Mutating an antibody Fv against a Shewanella algae protein

The target, a DUF6892 domain-containing protein from Shewanella algae, has this sequence: MNSFKDFGLKLLVIEELMYRQDSLSPKFSLAEFAAEYCGGEIERNDAGEIPQVIDFYQALDIADTELAKVTELYQDDGLSGGAEVYYNINPYWDPGCGDSILAVKDIAAEDLSLLPNLKLITTTDLNNLSAGFIAAAEKRGVKVIEE

The starting antibody Fv is: VH: QVQLQQSDAELVKPGASVKISCKASGYTFRRYPIHWVKQKPEQGLEWIGYIISEAGLLKYNEKFKGKATLTADKSSSTAYMQLNSLTSEDSAVYFCKMGEYHYWGQGTTLTVSS VL: DIVMTQSQKFMSTSLGNRVSVTCKASQNINDRLAWFQQKPGQSPKTLIYSATKRYSGVPDRFTGSGSGTDFTLTINNVQSEDLAEYFCQQARSDTYTFGGGTKLEIK

The predicted pose of the binder on its target:
């Protein structure tokens, strides 16, 4: 069992494997979750997030064989709908508003050993990646760029 | 760019129904909430409800349950609000907005007059 | 419902002055507050979100402050185009509520 210390980084990995590569199961879909709770009233935490979605992603166990498939990570705070993980956690969140759930913190540097084939991290806003994480990634030969 | 275009002003009689449209540009229409807000002269703003058409999520302000019905047509990127059993208290400007904070339509003035 | 109170309905000032618009929540809303500007005959425009963050394109003379229950929008160096009504809105609850508004007039 692999345990990420940084949830922000785990969400980027989940986005890559579950939604971009379509290789990680079980796949979470907000539409399927909402259909199960007919009537559309979902409780939100203090940050406006859906706790059941957070719990699903936090509990997800990602095997080493799946983690080895990660060569790129893409962090989108974006106007084009953003990452699926962020939408599923908080569909109420405005496009183009920054949010703390996106942040990849210094502790994520310790998680880089989980991603032996990572080569590139692209973000739409460098402020969502901590300086310590960027430095650690670059020391491992991972290119970090802002789009 | 998100742009919200609302239908033209309406003049209607008490007891009628009206359906106000809000057409969105941009690919995010289906994924994010379309909110509806009522503004009466000199009385500020009241939230009516939202619809997130992709997720099938709806929520109404309790004050507007039975008064307002929110729907959406994903293929035309258009949200609708129907107001029933109109009275003079329903005369107001109605806005659609996308998201919690940012993108407002131009407003649709509803006048209910005998 | 969370009641949002703007205790002053009207405020008057002169060009170049500093004004503060206040908003109080009936319960803790953390930083889940926005400020809107509405000019006559127009739809609202967002000035501030998350209590303190300026929306893109908003002049830096607009600042938001506060957390919890007490919030302030400060307008420095008031310009003629700032003649408008200002509303707060909470987003802590998904039953969204607005303050009653504060009309800013320039003498």
């Amino acid at each position: 069992m692999n345990s990420f210390k940084d949830f922000g980084l785990k969400l980027l990995v989940i986005e890559e494997l579950m939604y971009r590569q379509d290789s990680l199961s079980p796949k979470f879909s907000l539409a399927e979750f909402a259909a199960e709770y007919c009537g559309g009233e979902i409780e939100r935490n203090d940050a406006g997030e859906i706790p059941q979605v957070i719990d699903f992603y936090q509990a997800l166990d990602i095997a080493d064989t799946e983690l080895a498939k990660v060569t790129e990570l893409y962090q989108d705070d974006g106007l084009s709908g953003g990452a699926e993980v962020y939408y599923n956690i908080n569909p109420y969140w405005d496009p183009g508003c920054g949010d703390s759930i996106l942040a990849v913190k210094d502790i994520a540097a310790e998680d880089l050993s989980l991603l032996p084939n990572l080569k590139l991290i692209t973000t739409t806003d460098l402020n969502n990646l901590s300086a310590g994480f960027i430095a650690a990634a670059e020391k491992r030969g991972v290119k970090v760029i802002e789009e | 760019q998100v742009q919200l275009q609302q239908s033209d002003a309406e003049l209607v009689k008490p007891g009628a129904s009206v359906k106000i449209s809000c057409k969105a540009s941009g690919y995010t229409f289906r994924r994010y909430p379309i909110h509806w807000v009522k503004q009466k002269p000199e009385q500020g703003l009241e939230w009516i409800g939202y619809i997130i058409s992709e997720a099938g999520l709806l929520k109404y302000n309790e004050k507007f349950k039975g008064k307002a019905t929110l729907t959406a047509d994903k293929s035309s990127s258009t949200a609708y609000m129907q107001l029933n059993s109109l009275t003079s208290e329903d005369s107001a400007v109605y806005f659609c907005k996308m998201g919690e904070y940012h993108y407002w339509g131009q407003g649709t003035t509803l006048t209910v007059s005998s | 419902d969370i009641v949002m109170t703007q205790s002053q309905k009207f405020m008057s000032t002169s060009l170049g002055n500093r004004v503060s618009v206040t908003c109080k929540a009936s319960q803790n809303i953390n930083d889940r507050l926005a400020w809107f500007q509405q000019k006559p005959g127009q739809s609202p425009k967002t000035l501030i979100y998350s209590a303190t963050k300026r929306y893109s394109g908003v002049p830096d003379r607009f600042t938001g402050s506060g957390s919890g229950t007490d919030f302030t929008l400060t307008i420095n160096n008031v310009q003629s185009e700032d003649l408008a009504e200002y509303f707060c809105q909470q987003a802590r609850s998904d039953t969204y509520t607005f303050g009653g508004g504060t009309k800013l007039e320039i003498k």

The site combines helical residues of the target (L30, A31, A34, E84, Y87, N88) with its loops around E41–G48, G78–A83 and P91–C97. Antibody residues are marked VH or VL, and unmarked residues are the target's. Numbering is sequential along each chain. All structures and binding outcomes here are computer predictions, not laboratory measurements.

1. What does VL N30H do in CDR-L1, where the asparagine has no lasting hold on the target? Predicted binding is essentially unchanged, and the starting design remains the running best. The histidine rests against D46 and hydrogen-bonds to it, but a new contact need not bring a net gain.

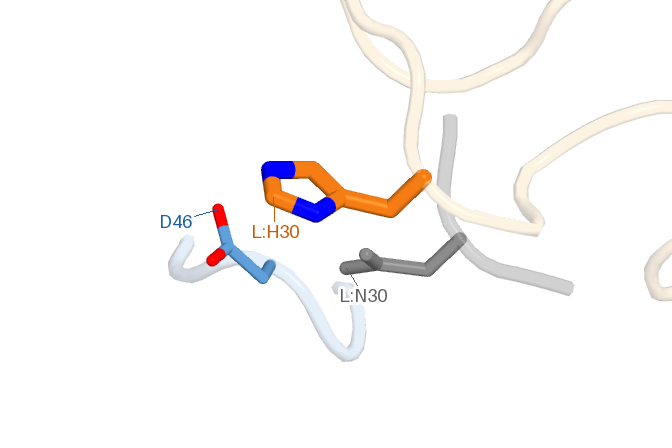
VL N30H is shown beside D46, with the old side chain in gray, the new one in orange and target residues in blue. Dashes in these pictures mark polar contacts in a single prediction; the discussion ignores those that don't recur across predictions.

2. How does VH H102A fare, given that this CDR-H3 histidine hydrogen-bonds to D94 and lies against D94 and C97? Computed binding stays about level, and the mutation is set aside. Alanine keeps only its packing with D94, while VH Y27 gains contact with P95. The histidine's hydrogen bonds seem to add little here.

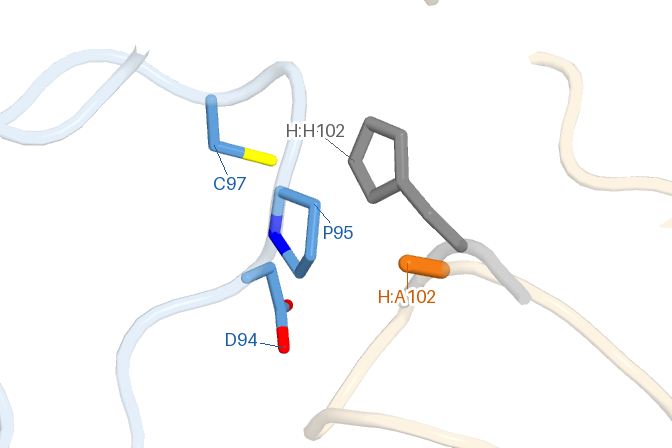
VH H102A is shown with D94, P95 and C97.

3. What follows from VH I52A, which shortens a CDR-H2 side chain resting on P91 and Y92? Predicted binding is greatly reduced, so isoleucine stays. The complex cannot be placed reliably, leaving no new contacts to interpret. Alanine is probably too small to cover the two nonpolar rings.

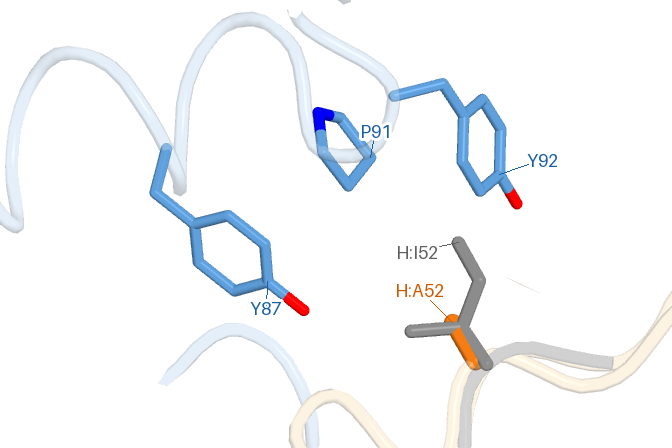
VH I52A is shown with Y87, P91 and Y92.

4. What happens with VH P33V, where the CDR-H1 proline leans on Y92? Computed binding goes up, and this becomes the running best. Valine preserves the Y92 contact and adds a main-chain hydrogen bond with P91, while VH E100 forms one with Y92. Unlike proline, valine has a backbone NH to donate, which likely explains the gain.

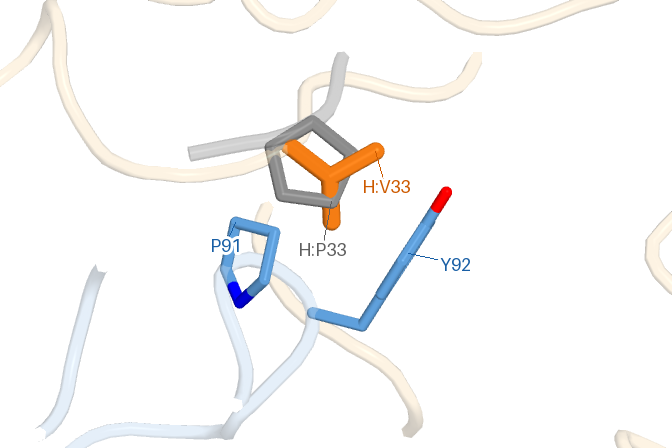
VH P33V is shown with P91 and Y92.

5. What do VH Y32N and VL Y55R do together, when the CDR-H1 tyrosine contacts Y87 and P95 and the CDR-L2 tyrosine only grazes C97? Predicted binding is greatly improved, and both join the running best. VH N32 stays against Y87 and hydrogen-bonds to the backbones of P91 and W93, while VL R55 makes no persistent contact. VH Y27 gains contacts with A83 and Y87, and VH E54 no longer sits near the similarly charged E84, though VL D94 and VL Y96 lose their bonds to R44. A compact amide may suit this loop's backbone, but neither mutation is tested alone, so neither can take the credit.

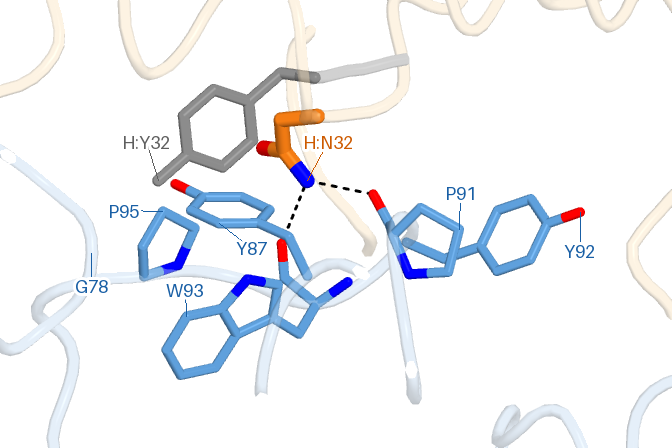
VH Y32N is shown with G78, Y87, P91, Y92, W93 and P95.

6. Can lysine stand in for arginine in VL R32K, at a CDR-L1 position that bonds to the backbone of D46 and lies near the positive R44? Computed binding goes down, and arginine is retained. Lysine keeps the hydrogen bond and avoids the close approach to R44, so the contacts do not explain the loss.

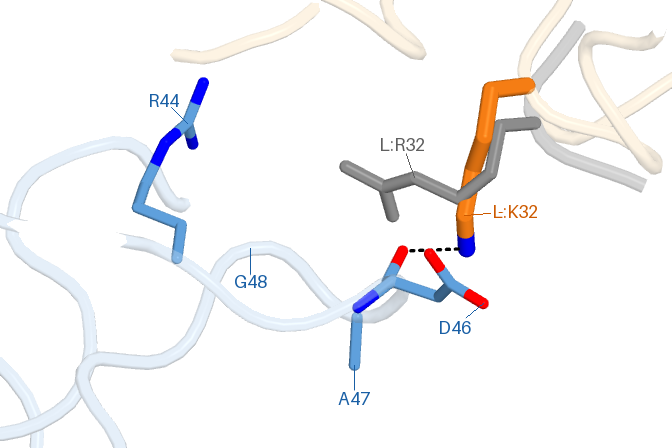
VL R32K is shown with R44, D46, A47 and G48.

7. What comes of VH T28V, where the CDR-H1 threonine just brushes G78, L79 and Y87? Predicted binding is improved, and valine enters the running best. It settles against L79, while VH R31 gains a hydrogen bond to N88 and VL D94 meets Y92. Exchanging a hydroxyl for a methyl preserves the shape and probably gives the leucine a more suitable nonpolar partner.

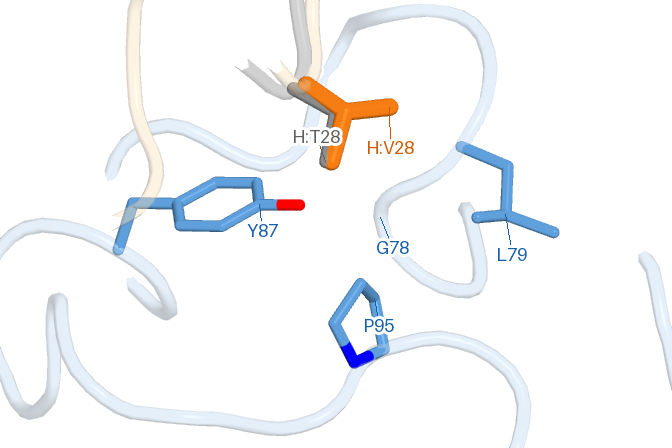
VH T28V is shown with G78, L79, Y87 and P95.

8. What is the effect of VH E100S, given that this CDR-H3 glutamate forms a salt bridge with R44, lies against Y92 and makes main-chain bonds to Y92 and D94? Computed binding goes down sharply, and the mutation is dropped. Serine still hydrogen-bonds to Y92 and D94, but the salt bridge and the packing disappear. The position appears to need glutamate's reach and charge.

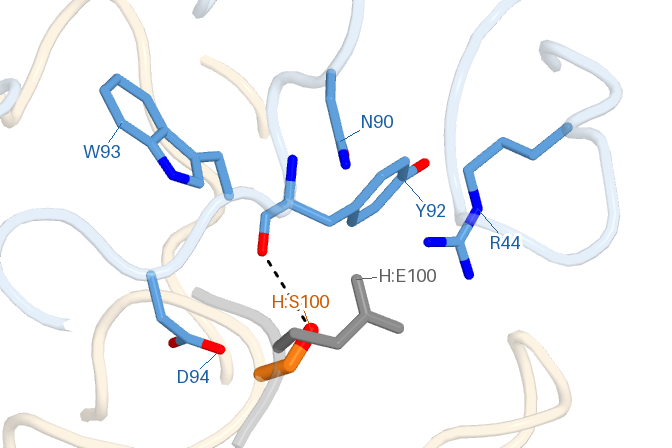
VH E100S is shown with R44, N90, Y92, W93 and D94.

9. How does the pair VH R31H and VL A91D fare, when the CDR-H1 arginine salt-bridges E84, bonds to N88 and rests on Y87, and the CDR-L3 alanine hardly reaches R44? Predicted binding is much reduced, and neither is kept. VH H31 retains Y87 and a hydrogen bond to E84 but loses the salt bridge and N88, while VL D91 finds no stable partner. Losing the long, positive side chain is a plausible cause, although the aspartate may also be responsible.

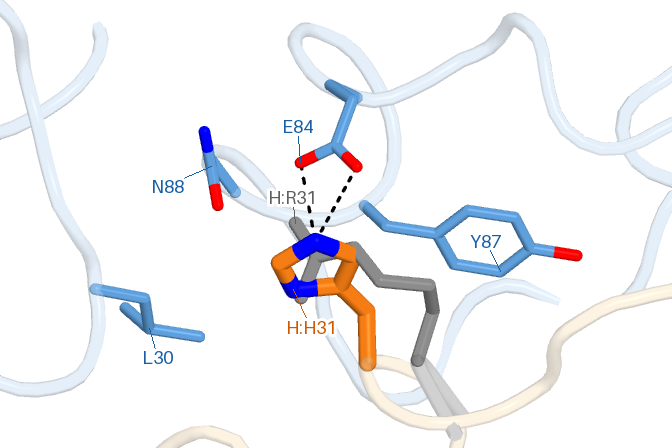
VH R31H is shown with L30, E84, Y87 and N88.

10. What does VH Y101N change, at a CDR-H3 position that binds D94 through its main chain? The result is a large reduction in predicted binding, so tyrosine stays. Asparagine keeps that bond and adds another to D94, yet VH Y27 loses contacts with G78, A83 and E84. The tyrosine may help position the binding loops, something its direct contact would not reveal.

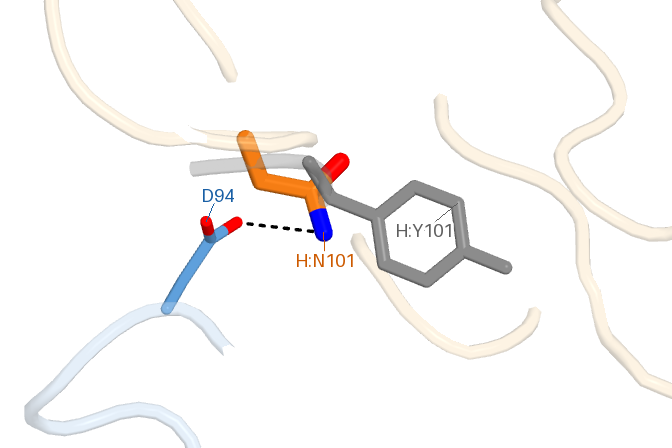
VH Y101N is shown with D94.

11. What about VH Y101F, which removes only the hydroxyl from the same tyrosine, bonded by its main chain to D94? Computed binding goes down steeply, and the running best stands. Phenylalanine keeps the bond and presses against D94, but VH Y27 lets go of G78 and E84, and VH R31 of N88. Taken together, the two replacements suggest that both ring and hydroxyl matter, for reasons the local contacts leave open.

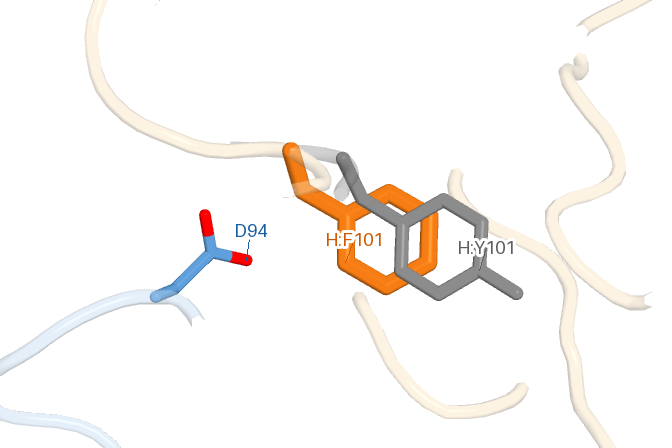
VH Y101F is shown with D94.

12. What happens when VH R30N in CDR-H1 accompanies VL Y49S in the framework, replacing residues that only skim E84 and C97, respectively? Predicted binding is greatly reduced, and both are discarded. No dependable binding arrangement emerges. Either original residue might support the neighboring loops, but this trial cannot separate their effects.

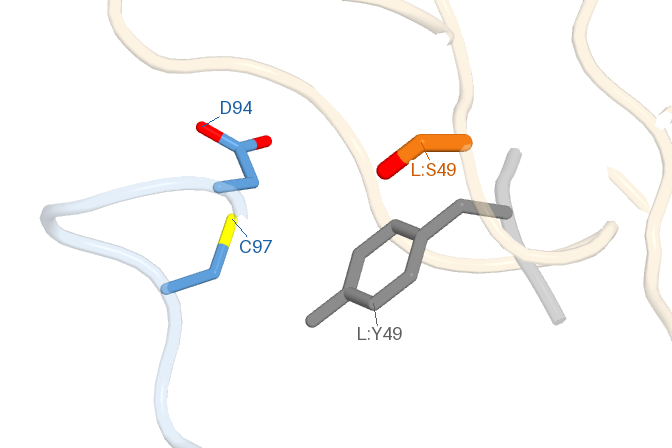
VL Y49S is shown with D94 and C97.

13. How does VL R32F do, replacing a CDR-L1 arginine whose positive charge sits near R44? Computed binding goes down a long way, so arginine remains. The ring lies against D46 and G48, while VH Y27 and VH R31 lose some of their contacts. Since both lysine and phenylalanine reduce predicted binding, arginine itself seems to matter, beyond its charge or bulk.

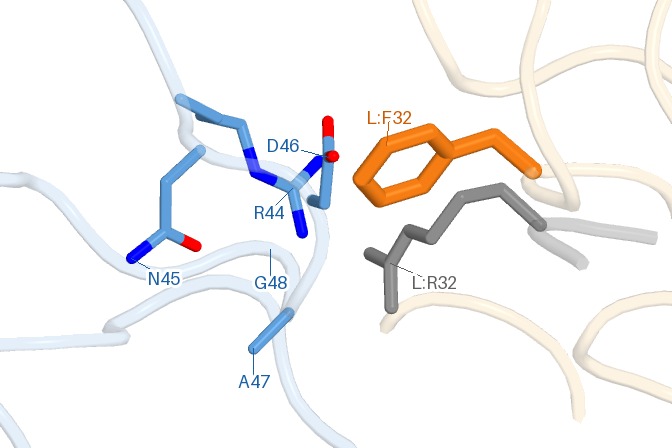
VL R32F is shown with R44, N45, D46, A47 and G48.

14. What does VL S93D do where the CDR-L3 serine hydrogen-bonds to E41? Predicted binding is heavily reduced, and serine is kept. Aspartate holds no regular contact, and VH Y27 slips from G78, S80 and E84. New salt bridges from VH K59 to E41 and VL D94 to R44 do not compensate. Replacing a hydrogen-bond donor with a negative charge probably repels E41.

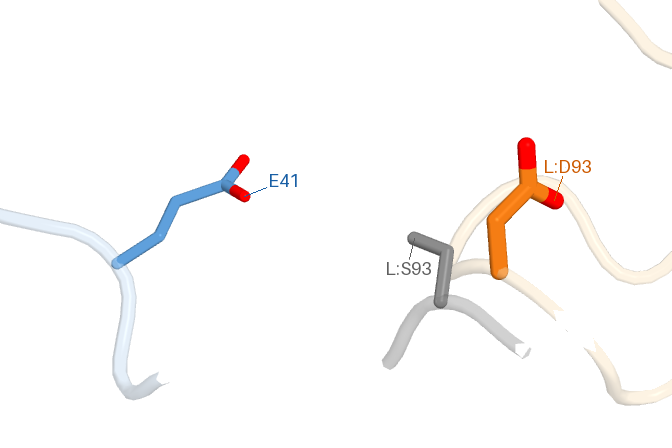
VL S93D is shown with E41.

15. What follows from VL R92S, when this CDR-L3 arginine bonds to the backbone of R44? Computed binding goes down by a wide margin, and the mutation is not adopted. Serine makes no sustained contact, and VH E100 loses its packing with Y92, although VL Y96 gains a bond to R44. Serine is probably too short to secure this loop.

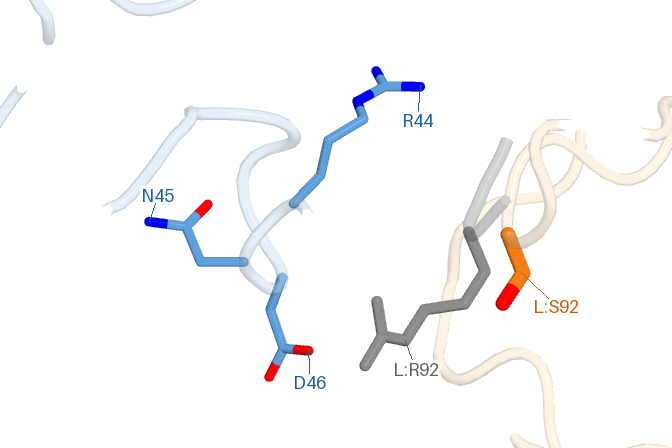
VL R92S is shown with R44, N45 and D46.

16. What does the extra carbon of VH V28I do, where the CDR-H1 valine rests on L79? Predicted binding is reduced, and valine stays. Isoleucine also meets L79, but VH Y27 loses contact with G78. The larger side chain may nudge its neighbor out of place.

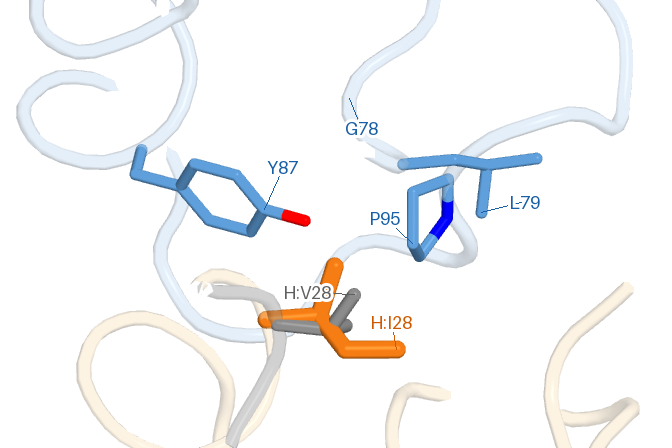
VH V28I is shown with G78, L79, Y87 and P95.

The overall best is the design from trial 7, carrying VH T28V, VH Y32N, VH P33V and VL Y55R. Its predicted binding is greatly improved over the start, and its interface is modelled with confidence.

Its sequence is: VH: QVQLQQSDAELVKPGASVKISCKASGYVFRRNVIHWVKQKPEQGLEWIGYIISEAGLLKYNEKFKGKATLTADKSSSTAYMQLNSLTSEDSAVYFCKMGEYHYWGQGTTLTVSS VL: DIVMTQSQKFMSTSLGNRVSVTCKASQNINDRLAWFQQKPGQSPKTLIYSATKRRSGVPDRFTGSGSGTDFTLTINNVQSEDLAEYFCQQARSDTYTFGGGTKLEIK

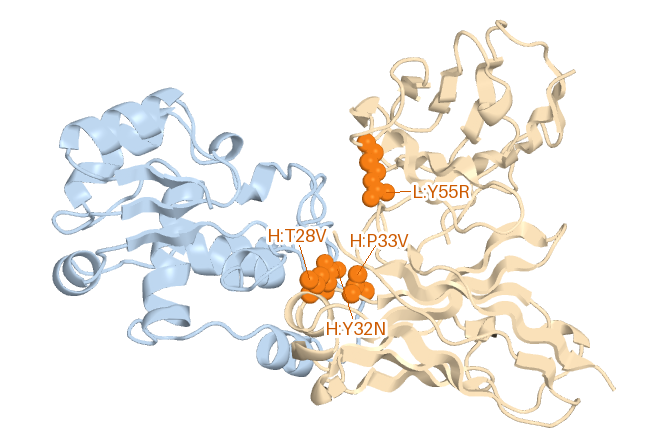
The final complex is shown with the target in pale blue, the antibody in pale orange and the side chains that differ from the start as orange spheres.

What does this target want from a binder? The predictions favor nonpolar cover for P91 and Y92 from VH I52 and VH V33, with a free backbone NH at the latter, and a valine-sized nonpolar residue at VH 28 against L79. They favor VH N32 beside the W93 backbone, in combination with VL R55. Long, oppositely charged side chains suit the target's charges: VH E100 for R44 and, less certainly, VH R31 for E84. VH Y27 and VH Y50 also contact the target, near G78–Y87 and at Y92 respectively, but neither is mutated here.

The predictions further favor tyrosine at VH 101, arginine at VL 32 and VL 92, and a neutral hydrogen-bond donor such as serine at VL 93, while VL 30 and VH 102 each tolerate the replacement tried. They argue against shortening VH I52, VH E100 or VL R92, enlarging VH V28, placing an acid at VL 93 beside E41, or changing VH R30 and VL Y49 together.